A binder had a mixed chemical problem to solve at this site. Hydrophobic side chains lay across a set of strands, bordered by loops, charged groups and exposed backbone, so any partner had to cover a greasy surface while satisfying its polar rim. The target was a protein from a Candidatus Saccharibacteria bacterium, annotated as containing the N-terminal domain of the ATP synthase F1 delta/epsilon subunit.

The target sequence was: MAFGKKKAAVAPKEEAKPQKKEELKDEKGKPLMHVKVYAPFKNYFDEPAYSISAENHTGPFDILPRHHNFMTLMSACEMKIVAPTGDKTIRITRAVMHVKADQVVVFLDV

The starting design, a 75-residue minibinder, was: SSPAEVKAARLEAIKMMNRLGDRGLLNNPRVKQFIRGQLPLFKDVHDPEVRRQAEAFLRRVREENITGLSLDDPQ

Predicted starting complex, target first:
């Protein structure tokens, strides 16, 4: 469909070249996704990650690389990010998470 | 995701955008980034309440002279 990152073979007019539209992987070939967690006045995380664990109205859930498009309102939880740089925990009161094309963007309502 | 869950998520995102506006944050670059991520989703939902709330938010953006948050007319 139109939101796949696999369309980067076509960049006729603006971007110098598509970067990271290939599946992100670590040095051993383990899949990664790019995760950004931010709020109006602070960036909390902006790195590749192996997984995110969080909660929404249906309970706990995980996001892994290659997850299809997904948007949810996160419930209060301790969001856990497993990453090459180490595990991170970010306390969430309320947030919007958007997953698309191996990118996860979380905006915190603080 | 059911249609009801999609509708609820959109309405809650609009509420968050309005709370950010009430705090005077619509010119904040990160807030603009968040809102720009939501705008295409409003075009994809034909629910009358979501559309009305999204249009009200965009009217607020215009009245407050906030730049960089325009939504093109429907195609």
């Amino acid at each position: 469909m139109a939101f796949g990152k696999k369309k980067a073979a076509v960049a006729p007019k603006e971007e110098a070249k598509p970067q990271k539209k290939e599946e992100l992987k670590d040095e051993k070939g383990k899949p990664l996704m790019h995760v950004k967690v931010y709020a109006p006045f602070k960036n909390y995380f902006d790195e590749p990650a192996y997984s995110i664990s969080a909660e929404n109205h249906t309970g706990p859930f995980d996001i892994l690389p290659r997850h299809h498009n997904f948007m949810t309102l996160m419930s209060a939880c301790e969001m856990k990010i497993v990453a090459p740089t180490g595990d991170k925990t970010i306390r969430i009161t309320r947030a919007v998470m958007h997953v698309k094309a191996d990118q996860v963007v979380v905006f915190l309502d603080v | 995701s059911s249609p009801a869950e999609v509708k609820a998520a959109r309405l809650e995102a609009i509420k968050m955008m309005n709370r950010l506006g009430d705090r005077g944050l619509l010119n904040n670059p990160r807030v603009k980034q968040f809102i720009r991520g939501q705008l295409p989703l409003f075009k994809d939902v034909h629910d009358p309440e979501v559309r009305r709330q999204a249009e009200a938010f965009l009217r607020r953006v215009r009245e407050e002279n906030i730049t960089g948050l325009s939504l093109d007319d429907p195609q």

Every structure and binding outcome here was predicted by a computer model, and none was measured. Two binder helices faced the target, and each step made one replacement in the running best.

The first step put arginine in place of Phe34, a second-helix residue that packed against the target's Val96 and Phe107 and made a backbone hydrogen bond to its Tyr38. Predicted affinity decreased sharply. The arginine reached toward the target's Pro40 and Asn43, the binder shifted, and its Met16 and Leu20 lost hydrophobic contacts. The new hydrogen bonds apparently did not repay the lost packing.

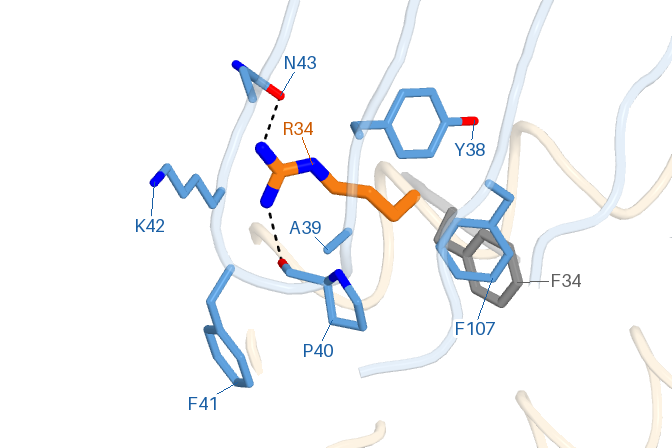
Arginine (orange) in place of the binder's Phe34 (gray), with the old binder laid onto the new pose and target residues including Tyr38, Pro40, Asn43 and Phe107 in blue. In every panel, a dashed line is a polar contact in that particular model; the text goes by what most predictions agree on, which may be fewer bonds.

Next came valine in place of Phe34, exchanging the ring that lay on the target's Val96 and Phe107 for a small hydrophobe. The decrease in predicted affinity was large. Valine touched the target's Tyr38, Ala39 and Phe107, but missed Val96 and lost the backbone hydrogen bond as the pose moved. Being hydrophobic was evidently not enough.

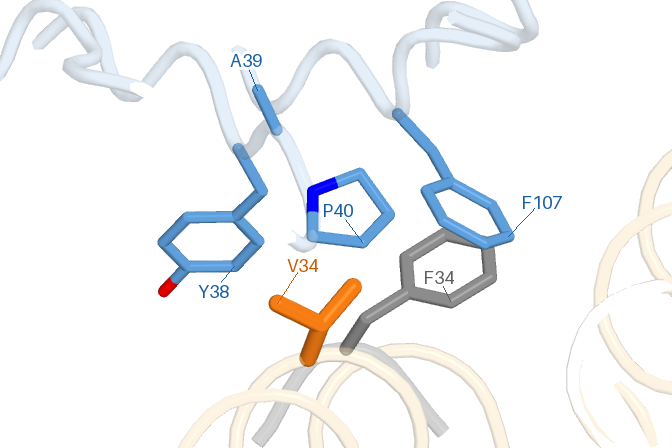
Valine in place of Phe34, with the old binder laid onto the new pose, near the target's Tyr38, Ala39 and Phe107.

In the first helix, glycine was tried in place of Glu5, which only grazed the target's His57. Predicted affinity decreased. Glycine made the same faint contact, so the contacts offered no explanation. Its flexibility may have weakened the helix, or the negative charge may have mattered.

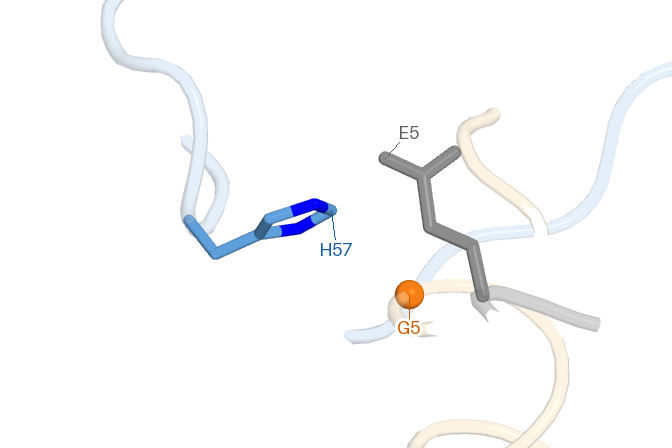
Glycine in place of Glu5, beside the target's His57.

The fourth step set isoleucine in place of Phe34, over the target's Val96 and Phe107. Predicted affinity decreased steeply, and the model could not place the binder with confidence. That left no contacts to interpret, although isoleucine, like valine, branches close to the backbone, a shape that may have fitted this helical position poorly.

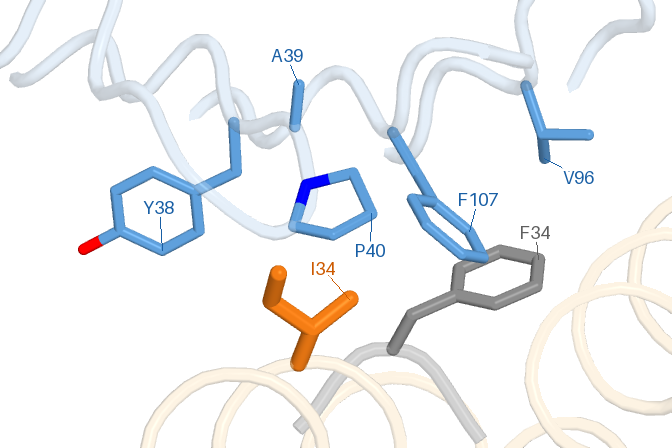
Isoleucine in place of Phe34, with the target's Tyr38, Val96 and Phe107.

Farther along the second helix came proline in place of Leu41, which just brushed the target's Met71. The result was a decrease in predicted affinity. Proline kept no consistent contact with the target, though the binder's Ala9 and Gln38 gained some. Proline cannot donate a helical hydrogen bond, so it probably disturbed the helix.

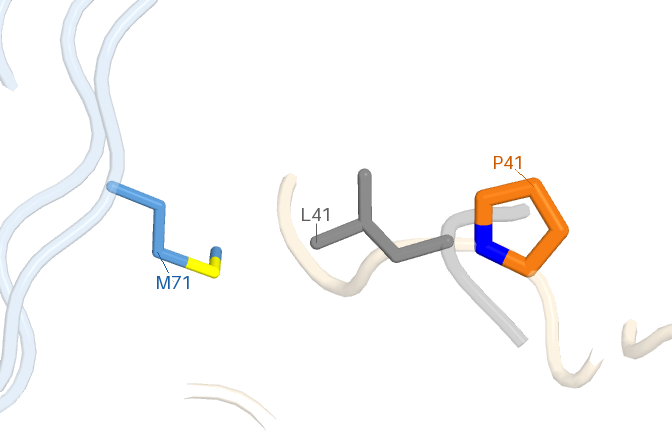
Proline in place of Leu41, near the target's Met71.

Asparagine in place of Phe34 put a short amide where the ring had covered the target's Val96 and Phe107. Predicted affinity decreased. Asparagine kept the backbone bond to the target's Tyr38 and added bonds to the backbone of Ala39 and Pro40. As with arginine, the binder shifted and its Met16 and Leu20 lost packing, which seemed to outweigh those gains.

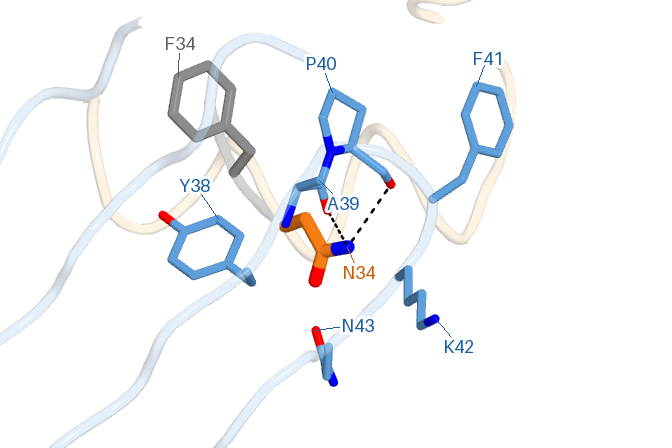
Asparagine in place of Phe34, with the old binder laid onto the new pose, near the target's Tyr38, Ala39 and Pro40.

The seventh step introduced asparagine in place of Arg30. This second-helix arginine packed on the target's Tyr38, Pro40 and Lys42, and hydrogen-bonded to Asn43 and the Pro40 backbone. Predicted affinity increased, and the variant became the running best. Asparagine kept most of those partners, left Lys42, and moved its backbone contact to Ala39, while the binder's Gln33 gained a bond to the target's Lys36. In this pose, a compact neutral amide may have been more comfortable than a positive charge near lysine.

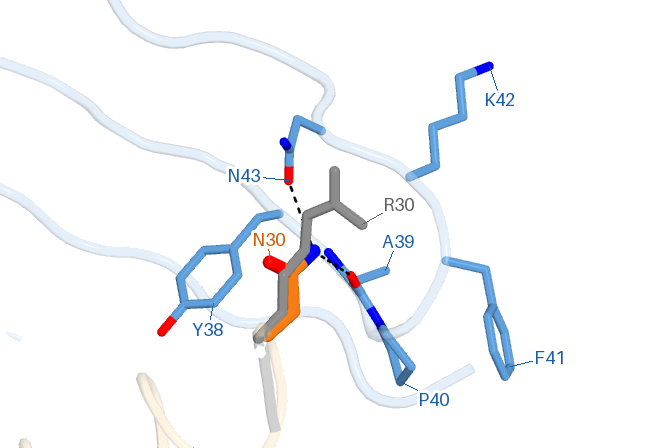
Asparagine in place of Arg30, with the target's Tyr38, Ala39, Pro40, Lys42 and Asn43.

With Asn30 carried forward, leucine was tested in place of Phe34, still resting on the target's Val96 and Phe107. Predicted affinity decreased. Leucine preserved the Tyr38 backbone bond and the Phe107 packing but lost Val96, suggesting that it covered this patch less fully than the ring did.

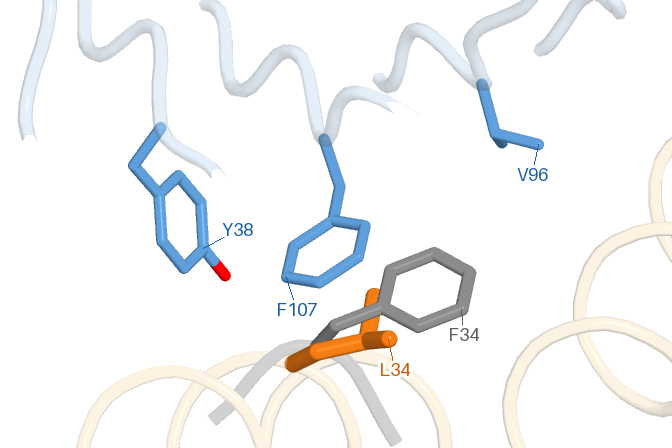
Leucine in place of Phe34, with the target's Tyr38, Val96 and Phe107.

Then came tyrosine in place of Glu12, a first-helix residue that packed against the target's Leu73. Predicted affinity increased, making this the running best, with both Tyr12 and Asn30. Tyrosine retained Leu73, added packing on the target's Arg94 and Asp109, and hydrogen-bonded to Asp109. The binder's Ser1 and Ala9 also gained contacts, though its Met16 lost some. The likely advantage was a ring that could cover nonpolar surface while offering a hydroxyl to an acid that glutamate would tend to repel.

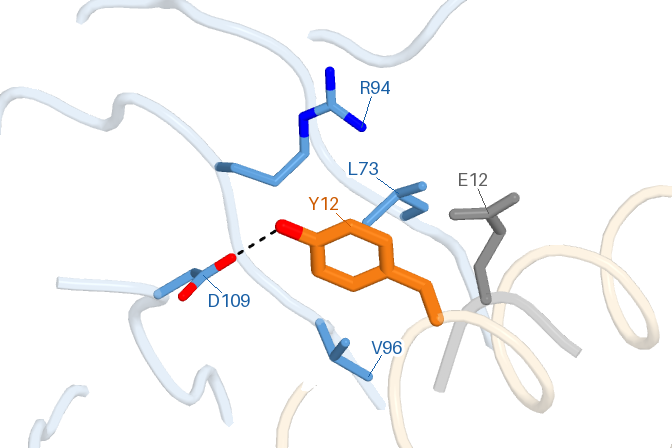
Tyrosine in place of Glu12, with the target's Leu73, Arg94, Val96 and Asp109.

The tenth step used lysine in place of Arg19, the first-helix residue that formed a salt bridge with the target's Asp109. Predicted affinity was essentially unchanged, and arginine stayed. Lysine made the same bridge, so the positive charge seemed to matter more than the group carrying it.

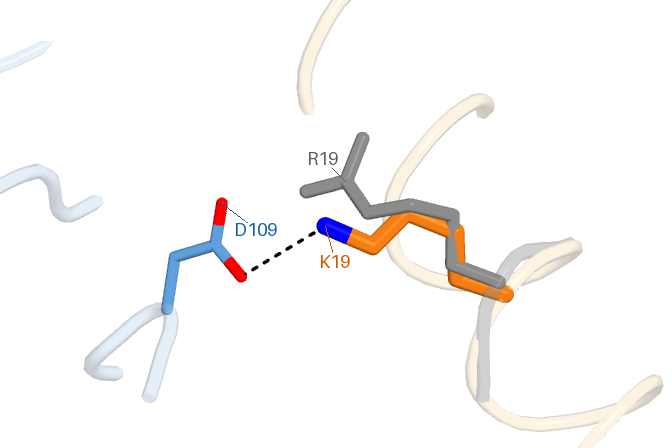
Lysine in place of Arg19, beside the target's Asp109.

Methionine was then put in place of the binder's Gln38, which sat in the second helix and scarcely reached the target's Met71. Predicted affinity held about level, and the replacement was not kept. Methionine packed on the target's His98, and the binder's Tyr12 and Met16 picked up Val96, but its Ser1 lost contacts. The gains and losses may have cancelled.

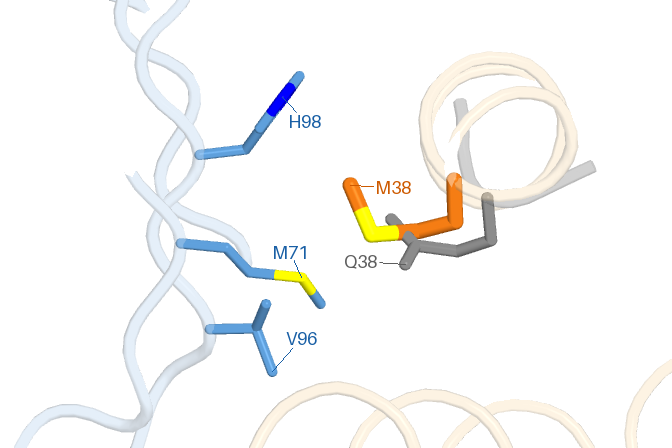
Methionine in place of Gln38, with the target's Met71, Val96 and His98.

Alanine in place of Val31 trimmed a second-helix side chain that packed on the target's Pro40. There was no real change in predicted affinity, so valine remained. Alanine only skimmed the target's Phe107, while the binder's Leu25 took up contact with Pro40, perhaps making up for the missing bulk.

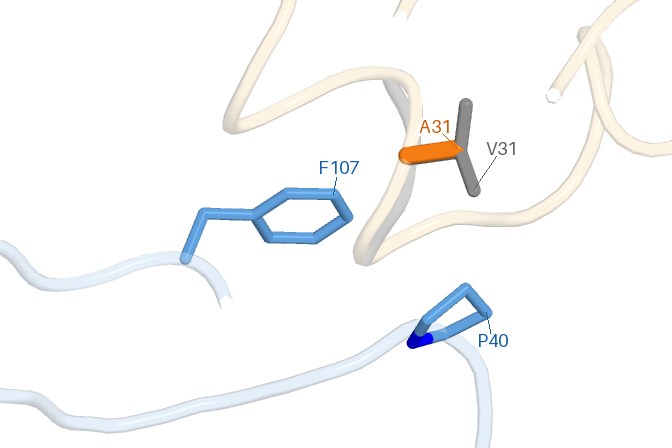
Alanine in place of Val31, with the target's Pro40 and Phe107.

The thirteenth step placed glutamine in place of Tyr12, which packed on the target's Leu73, Arg94 and Asp109 and hydrogen-bonded to that aspartate. Predicted affinity decreased. Glutamine touched only Leu73, as glutamate had, and extra packing by the binder's Met16 did not compensate. This suggested that tyrosine had contributed through its ring and reach, beyond simply removing a negative charge.

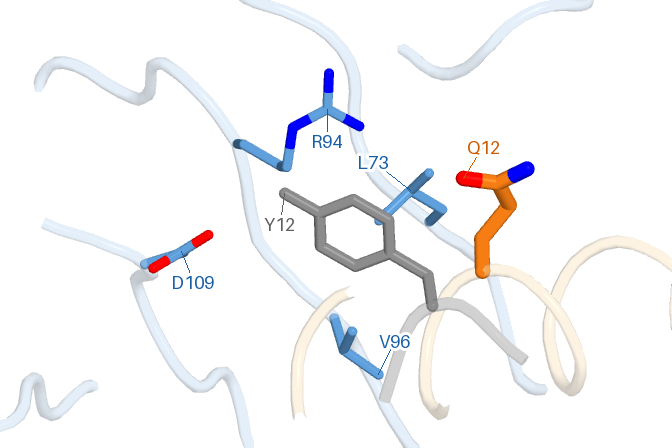
Glutamine in place of Tyr12, with the target's Leu73, Arg94 and Asp109.

Lysine in place of Phe34 again removed the ring from the target's Val96 and Phe107, now in a binder carrying Tyr12 and Asn30. Predicted affinity stayed about the same, and phenylalanine was retained. Lysine packed on the target's Tyr38 and Pro40, kept the Tyr38 backbone bond, and bonded to Asn43 and the backbone of Ala39 and Pro40. Meanwhile the binder's Tyr12 and Ala13 covered Val96. That may have offset the missing ring, but because the background had changed, the tolerance could not be credited to lysine alone.

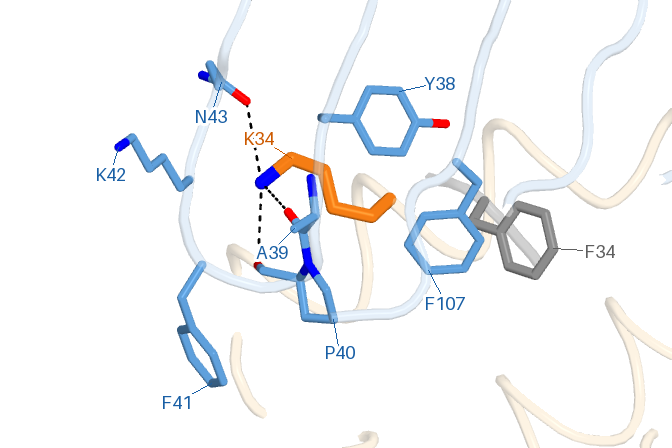
Lysine in place of Phe34, with the target's Tyr38, Ala39, Pro40, Asn43 and Phe107.

Arginine in place of Asn30 reversed an earlier replacement. The asparagine had packed on the target's Tyr38 and Pro40 and bonded to Asn43 and the Ala39 backbone. Predicted affinity increased, and this became the running best. Arginine now packed on the target's Phe41 and bonded to the backbone of Pro40 and Phe41, without its former Lys42 contact. The binder's Tyr12 and Met16 also gained Val96. Tyr12 had probably changed how the binder sat, giving arginine a more suitable setting than it had at the start.

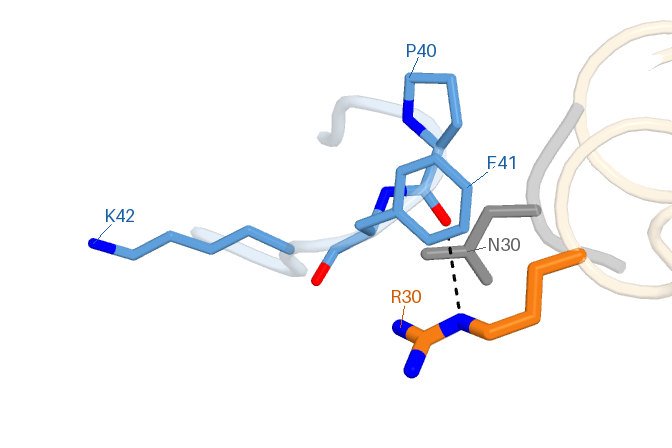
Arginine in place of Asn30, with the old binder laid onto the new pose, near the target's Pro40, Phe41 and Lys42.

The sixteenth step put arginine in place of Glu5, which by now hydrogen-bonded to the target's Asn56 and Thr72 and packed on His57 and Thr72. Predicted affinity decreased greatly. Arginine touched only the target's Thr58, the pose shifted, and the binder's Ser1 and Val6 lost hold of Met71. A longer side chain of opposite charge presumably could not reproduce the glutamate's hydrogen bonds.

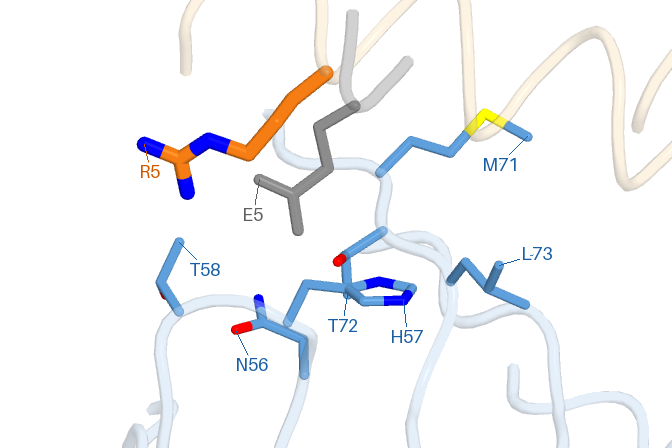
Arginine in place of Glu5, with the target's Asn56, His57, Thr58 and Thr72.

The best design overall came from the fifteenth step. With Arg30 restored, it differed from the start only by tyrosine in place of Glu12, yet its predicted affinity was far higher and its interface was modelled with confidence.

Its sequence was: SSPAEVKAARLYAIKMMNRLGDRGLLNNPRVKQFIRGQLPLFKDVHDPEVRRQAEAFLRRVREENITGLSLDDPQ

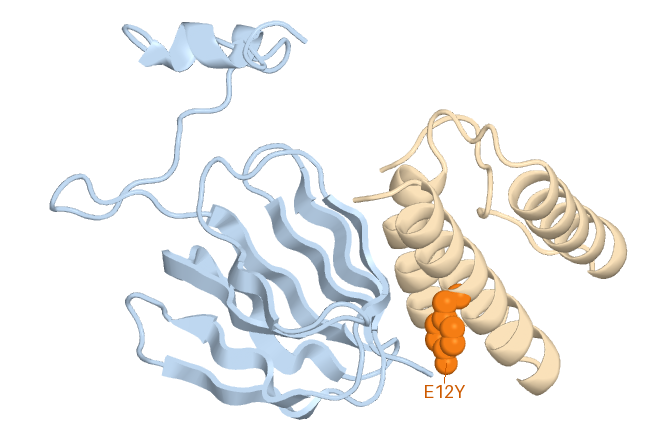
The final complex, with the target in pale blue, the binder in pale orange and the one changed side chain, Tyr12, as orange spheres.

What the predictions favored was hydrophobic cover across the strands, secured by polar contacts at the edges. On the binder's first helix, that meant tyrosine at position 12, spanning the target's Leu73, Arg94, Val96 and Asp109, with Met16 packing alongside. It also meant a positive side chain at 19 for the target's Asp109, and glutamate at 5 for its Asn56 and Thr72. On the second helix, phenylalanine at 34 was the dependable choice against the target's Tyr38 and Phe107, matched only by lysine in a later background. Position 30 needed hydrogen-bond donors for the backbone around the target's Pro40, with arginine preferred once Tyr12 was present, while positions 31 and 38 tolerated the replacements tried.

The predictions argued against glutamate or glutamine at 12, glycine or arginine at 5, and proline at 41. At 34 they disfavored leucine and asparagine, and more strongly valine, isoleucine and arginine.